The starting design is a nanobody that sits against a gammaproteobacterial aspartate/glutamate leucyltransferase, with its long CDR3 making most of the contacts. All structures and binding effects here are model predictions, not experimental findings. Numbering runs sequentially along each chain.

Target: MANPCAEGRALSHLESIQFFQSPAHACSYLEGRQATTVFADPERQISTEEYSTLSGLGFRRSGPYVYKPYCQTCQACVPTRVPVRDFFEGRRHRRIRRLNADLSMQITPPRDNETLWLLYQRYIRARHADGDMYPPSREQFSDFLVVGRPEARFIEFSLDERLIAVAVVDWLSDSLSAIYTFFDPSESKRSLGTFAILELISRAKHLGLSFVYLGYWIEQSPKMNYKGDFLPQERLGPSGWQRYPIPPLR

Starting nanobody: DVQLVESGGGLVNPGGSLRLSCAASGRTSSIRAMGWFRQAPGKEREFVVAIKWSGRTDDAVSLEGRFTISRDNAKNTVYLQINSLRPEDTAVYYCASEKLLPPGLLLLPRGYDYWGQGTLVTVSS

The predicted pose of the binder on its target:
């Protein structure tokens, strides 16, 4: 049974936050579907505790904005987190770790320098030329990933002295949240997106944290489907967080 | 850092068409989206249509596709084409620009950093 006093304090922290709902608009993930989004008041300063609580309720961030999907007829955007102590690496994950054993890792505050900007620019031009981030600009990079929120850190991966990947990660009260990963597109054989998530899970476990938030899993979206590959995971439904795959009955 | 100036408002007959312009100046390379909003007397400012830097557009479903946004990058200008004008379209039309593209926030006034002064469209009744 949950501690009623602790839950009451967490919920009371959220009572002063106003939320706004968007008009219906075209879904960014599934063609032909209508979407609605709920936002925390962008002008209200949201504490790390409040942000951590909202993340457990299915909210994410984009830059400084805290939001979640709130679609009237669609449930395809499934908030997903990994319980790191139960995570099991399959053969593909172990192979990806071996492929990247030559990388060094450094954790830094978010920052805007030429090396980081050029990597971001190459990533967007190669992988997202048809997306809303194209064409990239240095100001957009800064506003999107550097200035966002105080919980953010960069995990920088280098081959020798050459930066090849960056994971943007928020440090929350009992979890890490994967916000964005960008990498050298010439290193596609390394599966750096998957590798970054594997490193987040290992890091969260080492820190004694409970979860890594992966954002939204969307079964029908090639861009978002891969998040279902980190098992076991928890998926947020109407009855709360549920383990997946569903444990077998005894 | 971004200045926006609307023009092209005026008096039109029902069923007519009108084209509004919004010229951007200043730090225009920071713009990731531009949108049009309108405010009728006594009502809240409401979303009309927006265009992202990618060229993708979103429009208010309630306006039944009568409002079209386009962009001329060479002039740093967006246009609002209004067709089949109705008396209820009478409002002050505002142009706005935004540096970030959060999902759905583009449809809300709170999602925009800079605003123009507005241009009045009057549809005779």
């Amino acid at each position: 049974m949950a501690n009623p006093c602790a839950e009451g304090r967490a919920l009371s922290h959220l009572e002063s936050i106003q939320f706004f709902q968007s008009p219906a608009h075209a879904c960014s993930y599934l063609e032909g579907r209508q979407a609605t989004t709920v936002f925390a008041d962008p002008e209200r300063q949201i504490s790390t505790e409040e942000y951590s609580t909202l993340s457990g309720l299915g909210f994410r961030r984009s830059g400084p904005y805290v939001y979640k999907p709130y679609c009237q007829t669609c449930q395809a955007c499934v908030p997903t987190r990994v319980p790191v102590r139960d995570f099991f690496e399959g053969r593909r994950h172990r192979r990806i770790r071996r492929l990247n054993a030559d990388l060094s890792m450094q954790i830094t505050p978010p920052r805007d320098n030429e090396t980081l900007w050029l990597l971001y620019q190459r990533y967007i031009r190669a992988r997202h030329a048809d997306g809303d981030m194209y064409p990239p600009s240095r100001e957009q990079f800064s506003d999107f990933l550097v200035v966002g929120r105080p919980e953010a850190r960069f995990i920088e991966f280098s081959l020798d002295e050459r930066l090849i990947a960056v994971a943007v990660v928020d440090w929350l009260s009992d979890s890490l949240s994967a916000i964005y990963t960008f990498f050298d597109p010439s290193e596609s054989k390394r599966s750096l997106g998957t590798f970054a998530i594997l490193e987040l899970i290992s890091r969260a476990k080492h820190l004694g944290l409970s979860f890594v938030y992966l954002g939204y899993w969307i079964e029908q979206s090639p861009k978002m489907n891969y998040k279902g590959d980190f098992l076991p995971q928890e998926r947020l439904g109407p009855s709360g967080w549920q383990r997946y795959p569903i444990p077998p009955l005894r | 850092d971004v200045q926006l100036v609307e023009s092209g408002g005026g008096l039109v007959n029902p069923g007519g068409s009108l084209r509004l312009s919004c010229a951007a100046s200043g730090r225009t390379s920071s713009i990731r989206a531009m949108g049009w909003f309108r405010q009728a007397p006594g009502k809240e400012r409401e979303f009309v249509v927006a265009i992202k830097w990618s060229g993708r557009t979103d429009d208010a479903v309630s306006l039944e596709g009568r409002f079209t946004i386009s962009r001329d990058n060479a002039k740093n200008t967006v246009y609002l084409q209004i067709n089949s004008l109705r008396p209820e379209d009478t409002a002050v039309y505002y142009c706005a620009s935004e540096k970030l593209l959060p999902p759905g926030l583009l449809l809300l006034p709170r999602g925009y950093d800079y605003w123009g002064q507005g241009t009045l469209v009057t549809v005779s009744s």

The leucines and prolines of CDR3 spread over a largely aromatic target surface that includes Phe39, Tyr65, Tyr67 and Phe144. Next door is an acidic stretch, where the nanobody's Lys52 and Lys99 pair with the target's Asp132 and Asp143. Each round mutates the parent sequence, meaning the best design so far, and is judged against it.

In the first round, L105F is predicted to be detrimental to binding. Leu105 in CDR3 rests on the target's Phe39 and Tyr65, and phenylalanine keeps both and adds Pro42. The nanobody's Pro103 gains a backbone hydrogen bond to target Thr37, while its Leu100 loses target Asp143. These contacts do not readily explain the setback, and leucine stays.

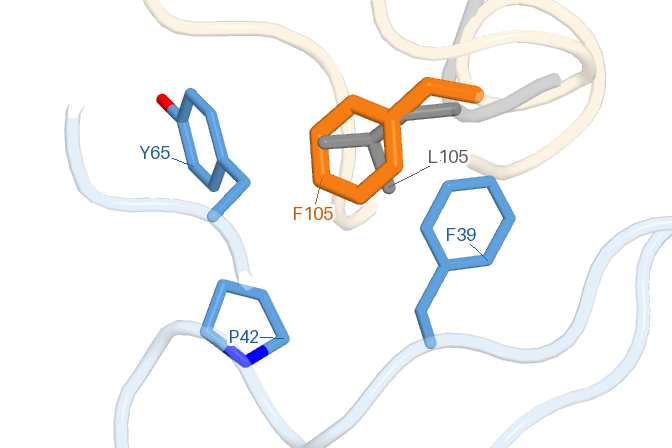
L105F beside target Phe39, Pro42 and Tyr65, with the old side chain gray, the new one orange and target residues blue. Only one of the repeated predictions is pictured each time, with dashes for its possible hydrogen bonds; a bond that most other predictions lack is treated as absent in the text.

R110I seems not to matter for predicted binding. Isoleucine at this CDR3 position lies against the target's Phe20 and Pro42 just as arginine does, suggesting that a hydrocarbon surface is enough. A salt bridge appears between the nanobody's Arg56 and target Asp132, but the parent sequence is kept.

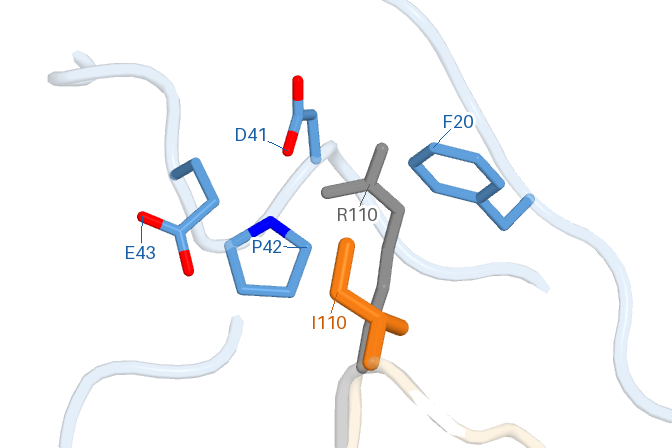
R110I with target Phe20, Asp41, Pro42 and Glu43.

The computed consequence of S30I is a large loss. Ser30 in CDR1 sits against the target's Glu139, and with isoleucine the nanobody can no longer be placed reliably. A bulkier, greasy side chain may fit poorly beside that carboxylate.

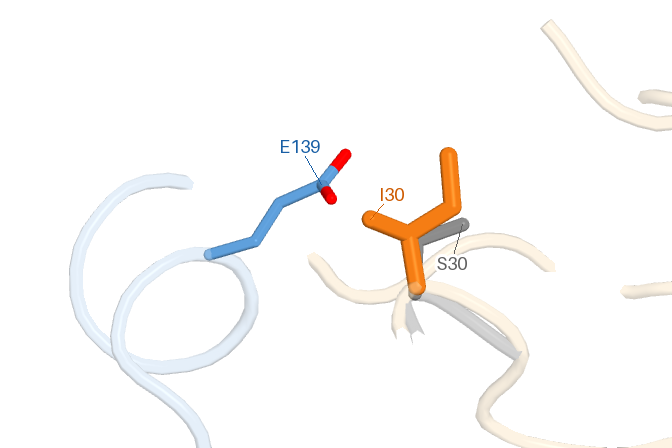
S30I near target Glu139, with the variant laid onto the earlier design's pose.

K99H makes for a worse binder in the model. Lys99 in CDR3 forms a salt bridge with Asp143 on a target helix, whereas the histidine variant has no dependable binding mode. Histidine is shorter and mostly uncharged at neutral pH, so it probably cannot replace that pairing.

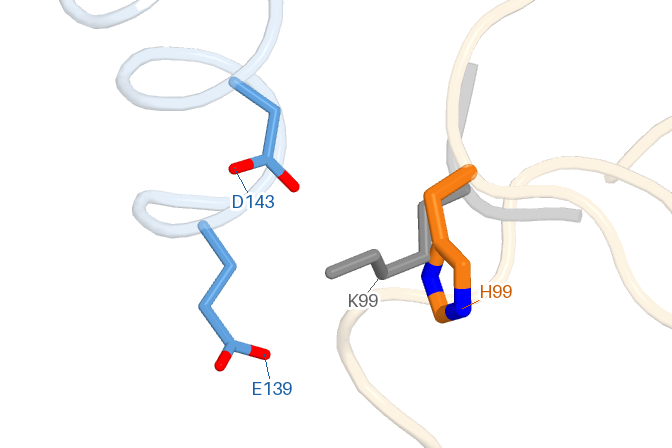
K99H with target Glu139 and Asp143.

With L107M+L108I, predicted binding worsens sharply. These CDR3 leucines cover a target loop, Leu107 touching Pro23 and His25, and Leu108 touching Ser22 and Pro23. The variant's placement is uncertain although both replacements are hydrophobic. Shape may matter here, but the two mutations cannot be judged separately.

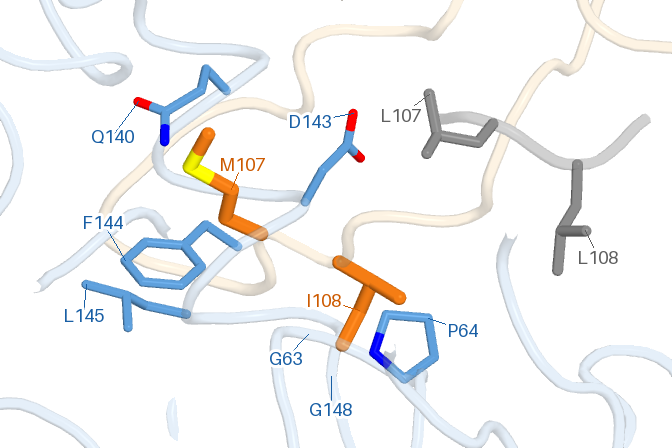
L107M+L108I laid onto the earlier design's pose, with target Gly63, Pro64, Gln140, Asp143, Phe144, Leu145 and Gly148.

S30N+G104N is expected to harm binding. It alters the serine beside target Glu139 and a CDR3 glycine that only grazes the target's Ser22, His25, Thr37 and Phe39. No trustworthy complex emerges. Asparagine adds bulk at both sites and restricts the backbone more than glycine does, so either mutation could be responsible.

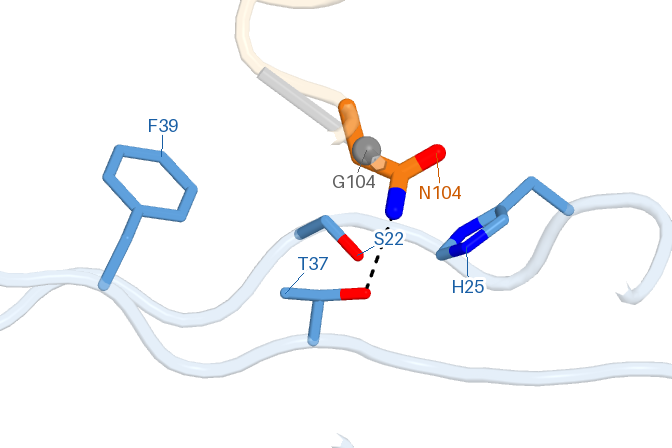
G104N with target Ser22, His25, Thr37 and Phe39.

L107I appears to hurt badly in the prediction. Leucine lies on the target's Pro23 and His25, yet its isomer leaves the nanobody without a convincing position. Isoleucine branches closer to the backbone, which may disturb the fit or the CDR3 conformation. Hydrophobicity alone is apparently not enough.

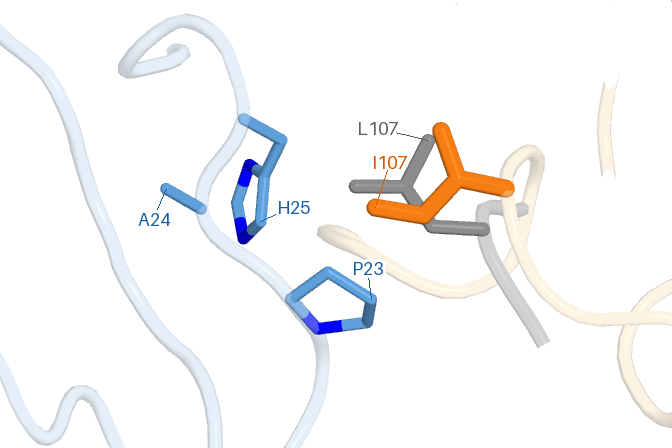
L107I with target Pro23, Ala24 and His25.

For S30P+L107Q, the model gives a large loss. Proline constrains the CDR1 backbone next to target Glu139, and glutamine puts a polar group where leucine meets target Pro23 and His25. The binding mode is again unresolved, and the blame cannot be divided. The starting design remains the parent sequence.

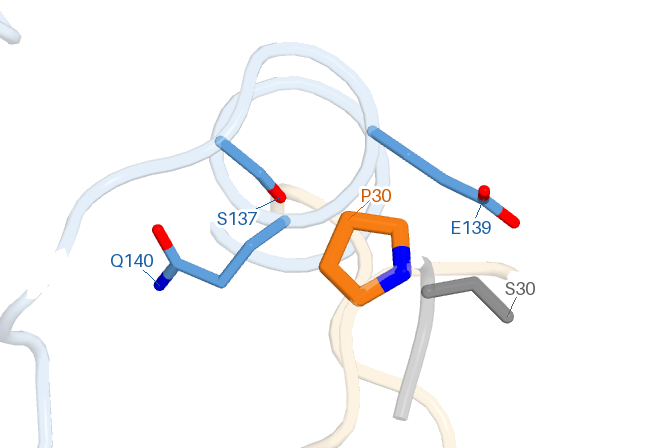
S30P near target Ser137, Glu139 and Gln140, with the variant laid onto the earlier design's pose.

S29R makes for a better predicted binder. Ser29 in CDR1 only brushes the target's Ser137, while arginine hydrogen-bonds to it through the backbone and packs against target Glu139. The nanobody's Arg56 also pairs with target Asp132. A long, positive side chain plausibly suits this acidic region, even without a salt bridge of its own. S29R is carried forward.

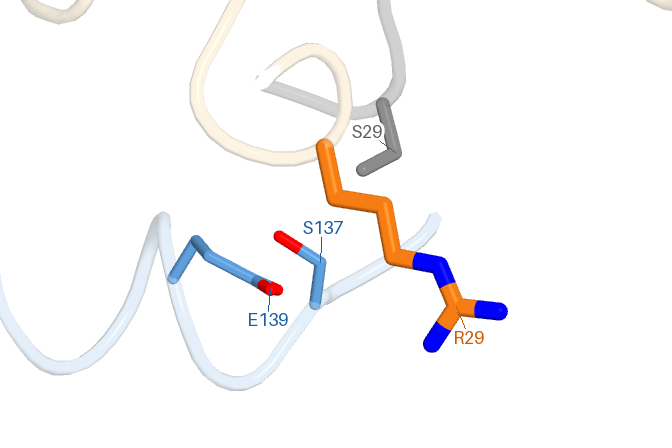
S29R with target Ser137 and Glu139.

Computed binding improves with P102I. Pro102 in CDR3 touches the target's Phe39 and Tyr65, and isoleucine extends this to Ser62 and Tyr67. The nanobody's Gly104 also gains a backbone hydrogen bond to target His25. The larger aliphatic side chain probably covers these aromatic strands more fully, and losing the proline ring may let the loop settle. P102I joins the parent sequence.

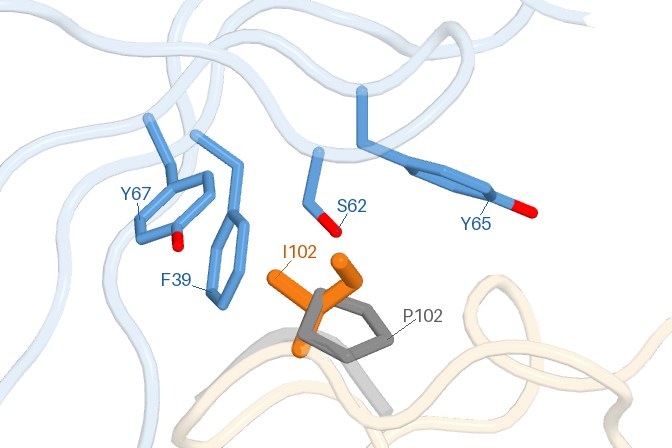
P102I with target Phe39, Ser62, Tyr65 and Tyr67.

Applied to this new parent sequence, R110I is predicted to be neutral. Arginine here packs only on the target's Phe20, and isoleucine adds Pro42, while the nanobody's Leu100 loses target Asp143. The positive charge again looks dispensable, but with no clear gain, arginine stays.

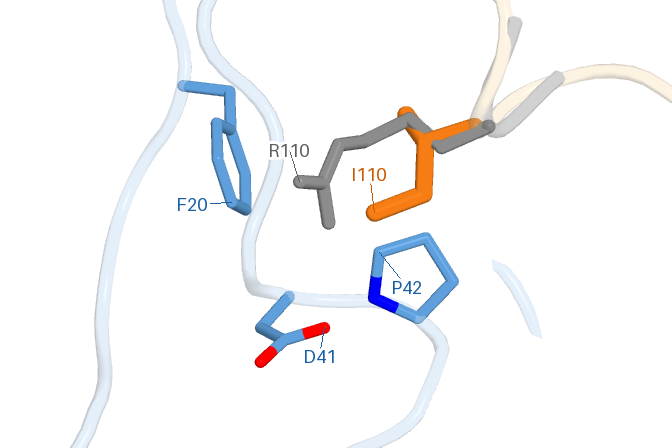
R110I with target Phe20, Asp41 and Pro42.

R32W+D113I seems to hurt modelled binding. Arg32 in CDR1 hydrogen-bonds to the target backbone at Met133 and Pro135 and packs on Gln140. Tryptophan packs on Met133, Gln140 and Phe144 but gives up those bonds. In CDR3, Asp113 just reaches target Tyr65, and isoleucine has no lasting contact.

The nanobody's Ile31 and Trp53 gain hydrogen bonds, but its Leu100, Gly104 and Leu105 each lose a contact. Losing arginine's bonds is a plausible cause, though neither mutation is tested alone, and both are dropped.

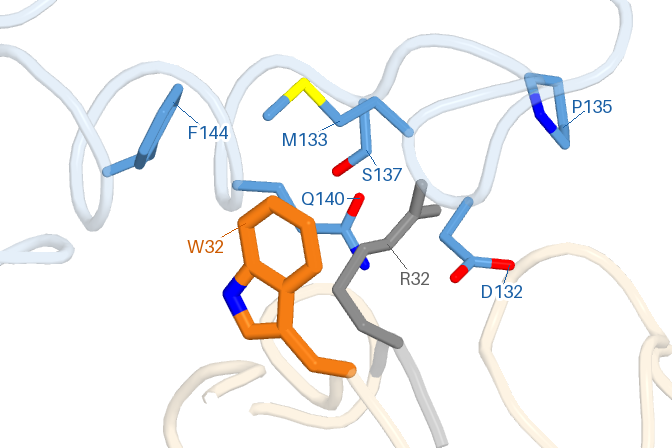
R32W with target Asp132, Met133, Pro135, Ser137, Gln140 and Phe144.

R110F makes no appreciable difference to the predicted binding. Phenylalanine reaches beyond the target's Phe20 to Phe39, Pro42 and Tyr65, and makes a backbone hydrogen bond to the tyrosine. The nanobody's Leu108 picks up target Ser22, but its Pro103 and Gly104 lose target Tyr67 and His25. The gains and losses may cancel, and the parent sequence stands.

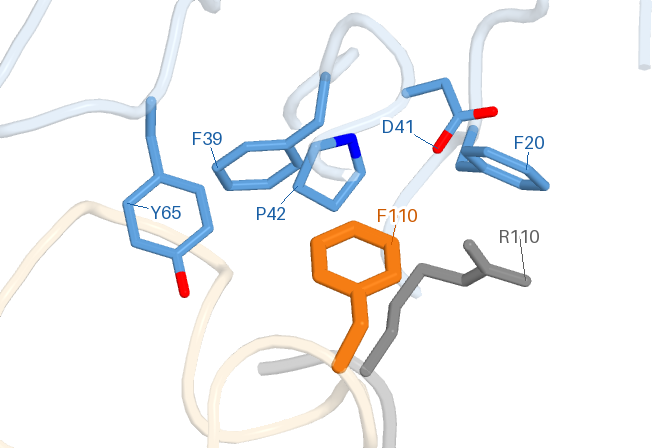
R110F with target Phe20, Phe39, Asp41, Pro42 and Tyr65.

E98M+L105F gives a better binder in the model. Neither glutamate nor methionine at CDR3 position 98 touches the target steadily, and Phe105 packs on target Phe39 and Tyr65 as leucine does. The gains lie elsewhere: the nanobody's Leu108 meets target Ser22, its Arg110 meets Pro42, and its Asp113 hydrogen-bonds to Tyr65.

This suggests a subtle resettling of CDR3. L105F alone is unfavorable in the starting design, but the background has since changed, so neither mutation can take the credit. Both are carried forward.

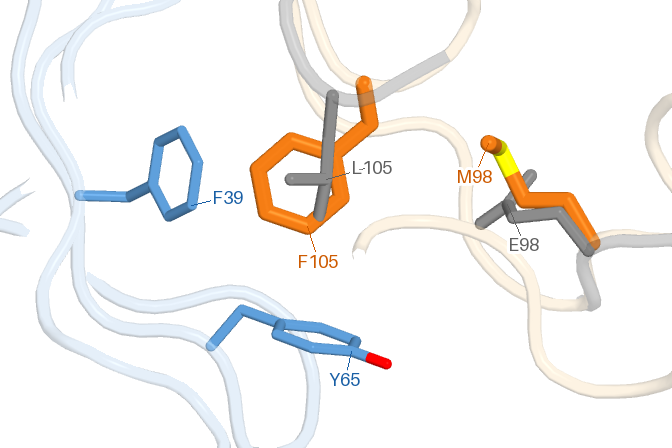
E98M+L105F with target Phe39 and Tyr65.

With I102E, expected binding worsens greatly. In this parent sequence, Ile102 packs on the target's Tyr65 and Tyr67. Glutamate touches Phe39 and Tyr65 and hydrogen-bonds to Ser62, but leaves Tyr67. Despite gains by the nanobody's Arg56 and Leu100, its Pro103 loses target Thr37 and Tyr67, and its Lys99 loses Asp143. One hydrogen bond probably cannot pay for putting a charge among aromatic rings, and isoleucine stays.

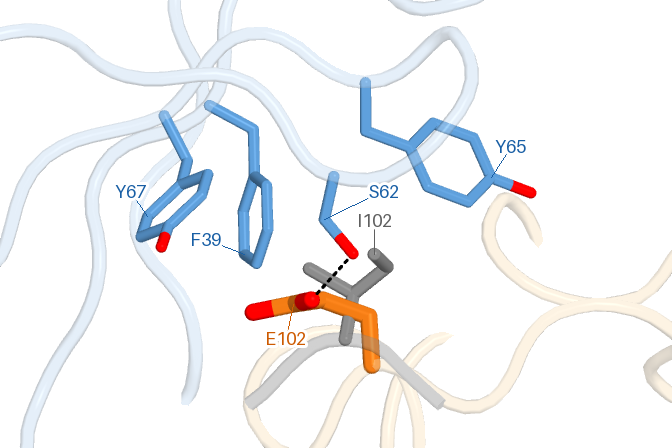
I102E with target Phe39, Ser62, Tyr65 and Tyr67.

R110A is predicted to be neutral for binding. Arginine now packs on the target's Phe20 and Pro42 and forms a salt bridge with Asp41, whereas alanine hardly reaches Pro42. The nanobody's Trp53 gains contact with target Pro135. Since even this truncation is tolerated, position 110 seems to contribute little, hydrocarbon contacts included. The parent sequence is unchanged.

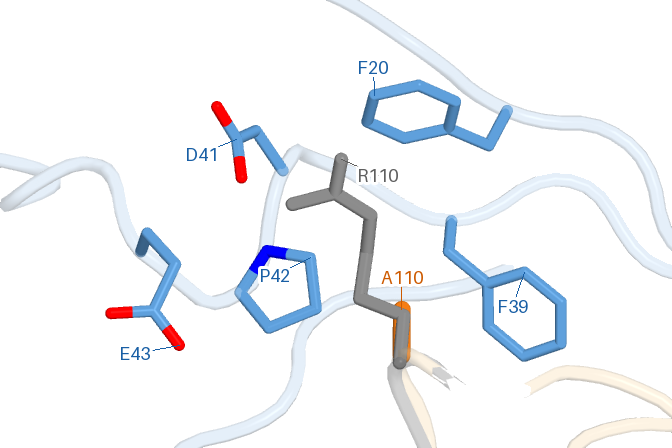
R110A with target Phe20, Phe39, Asp41, Pro42 and Glu43.

The best design overall carries S29R+E98M+P102I+L105F. It is predicted to bind far better than the start, and its interface is modelled with confidence.

Final nanobody: DVQLVESGGGLVNPGGSLRLSCAASGRTRSIRAMGWFRQAPGKEREFVVAIKWSGRTDDAVSLEGRFTISRDNAKNTVYLQINSLRPEDTAVYYCASMKLLIPGFLLLPRGYDYWGQGTLVTVSS

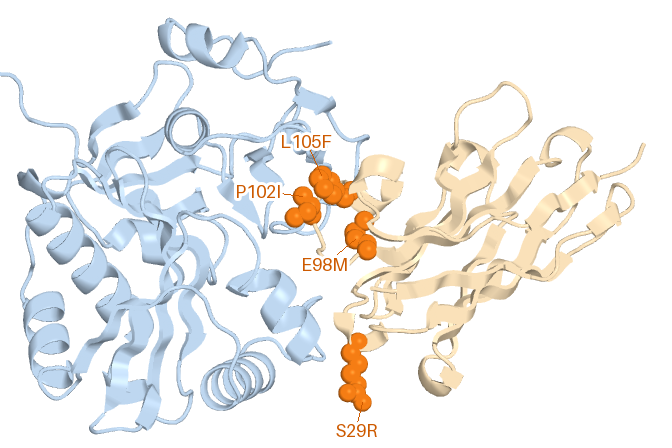
The whole final complex, with the target pale blue, the nanobody pale orange and side chains that differ from the start as orange spheres.

Against this target, the predictions favor a binder that is basic on one side and hydrophobic on the other. Facing the target's Asp132, Glu139 and Asp143, they favor long, positive side chains at binder positions 29 and 99, supported in the final model by Arg27 and Lys52. Arg32, which bonds to the target backbone, also looks worth keeping.

Over the target's aromatic surface, they favor nonpolar CDR3 residues, especially isoleucine at 102, flanked by the untested Leu100 and Pro103. Phenylalanine at 105 is supported only together with Met98 in the later background. Leucines at 107 and 108 are the safest cover for the loop around target Pro23.

The predictions argue against an acid at binder position 102, histidine at 99 and isoleucine at 107, and every variant that replaces Ser30 fares worse. Position 110 accepts very different side chains without a clear predicted benefit, a reminder that more contacts need not mean a better design.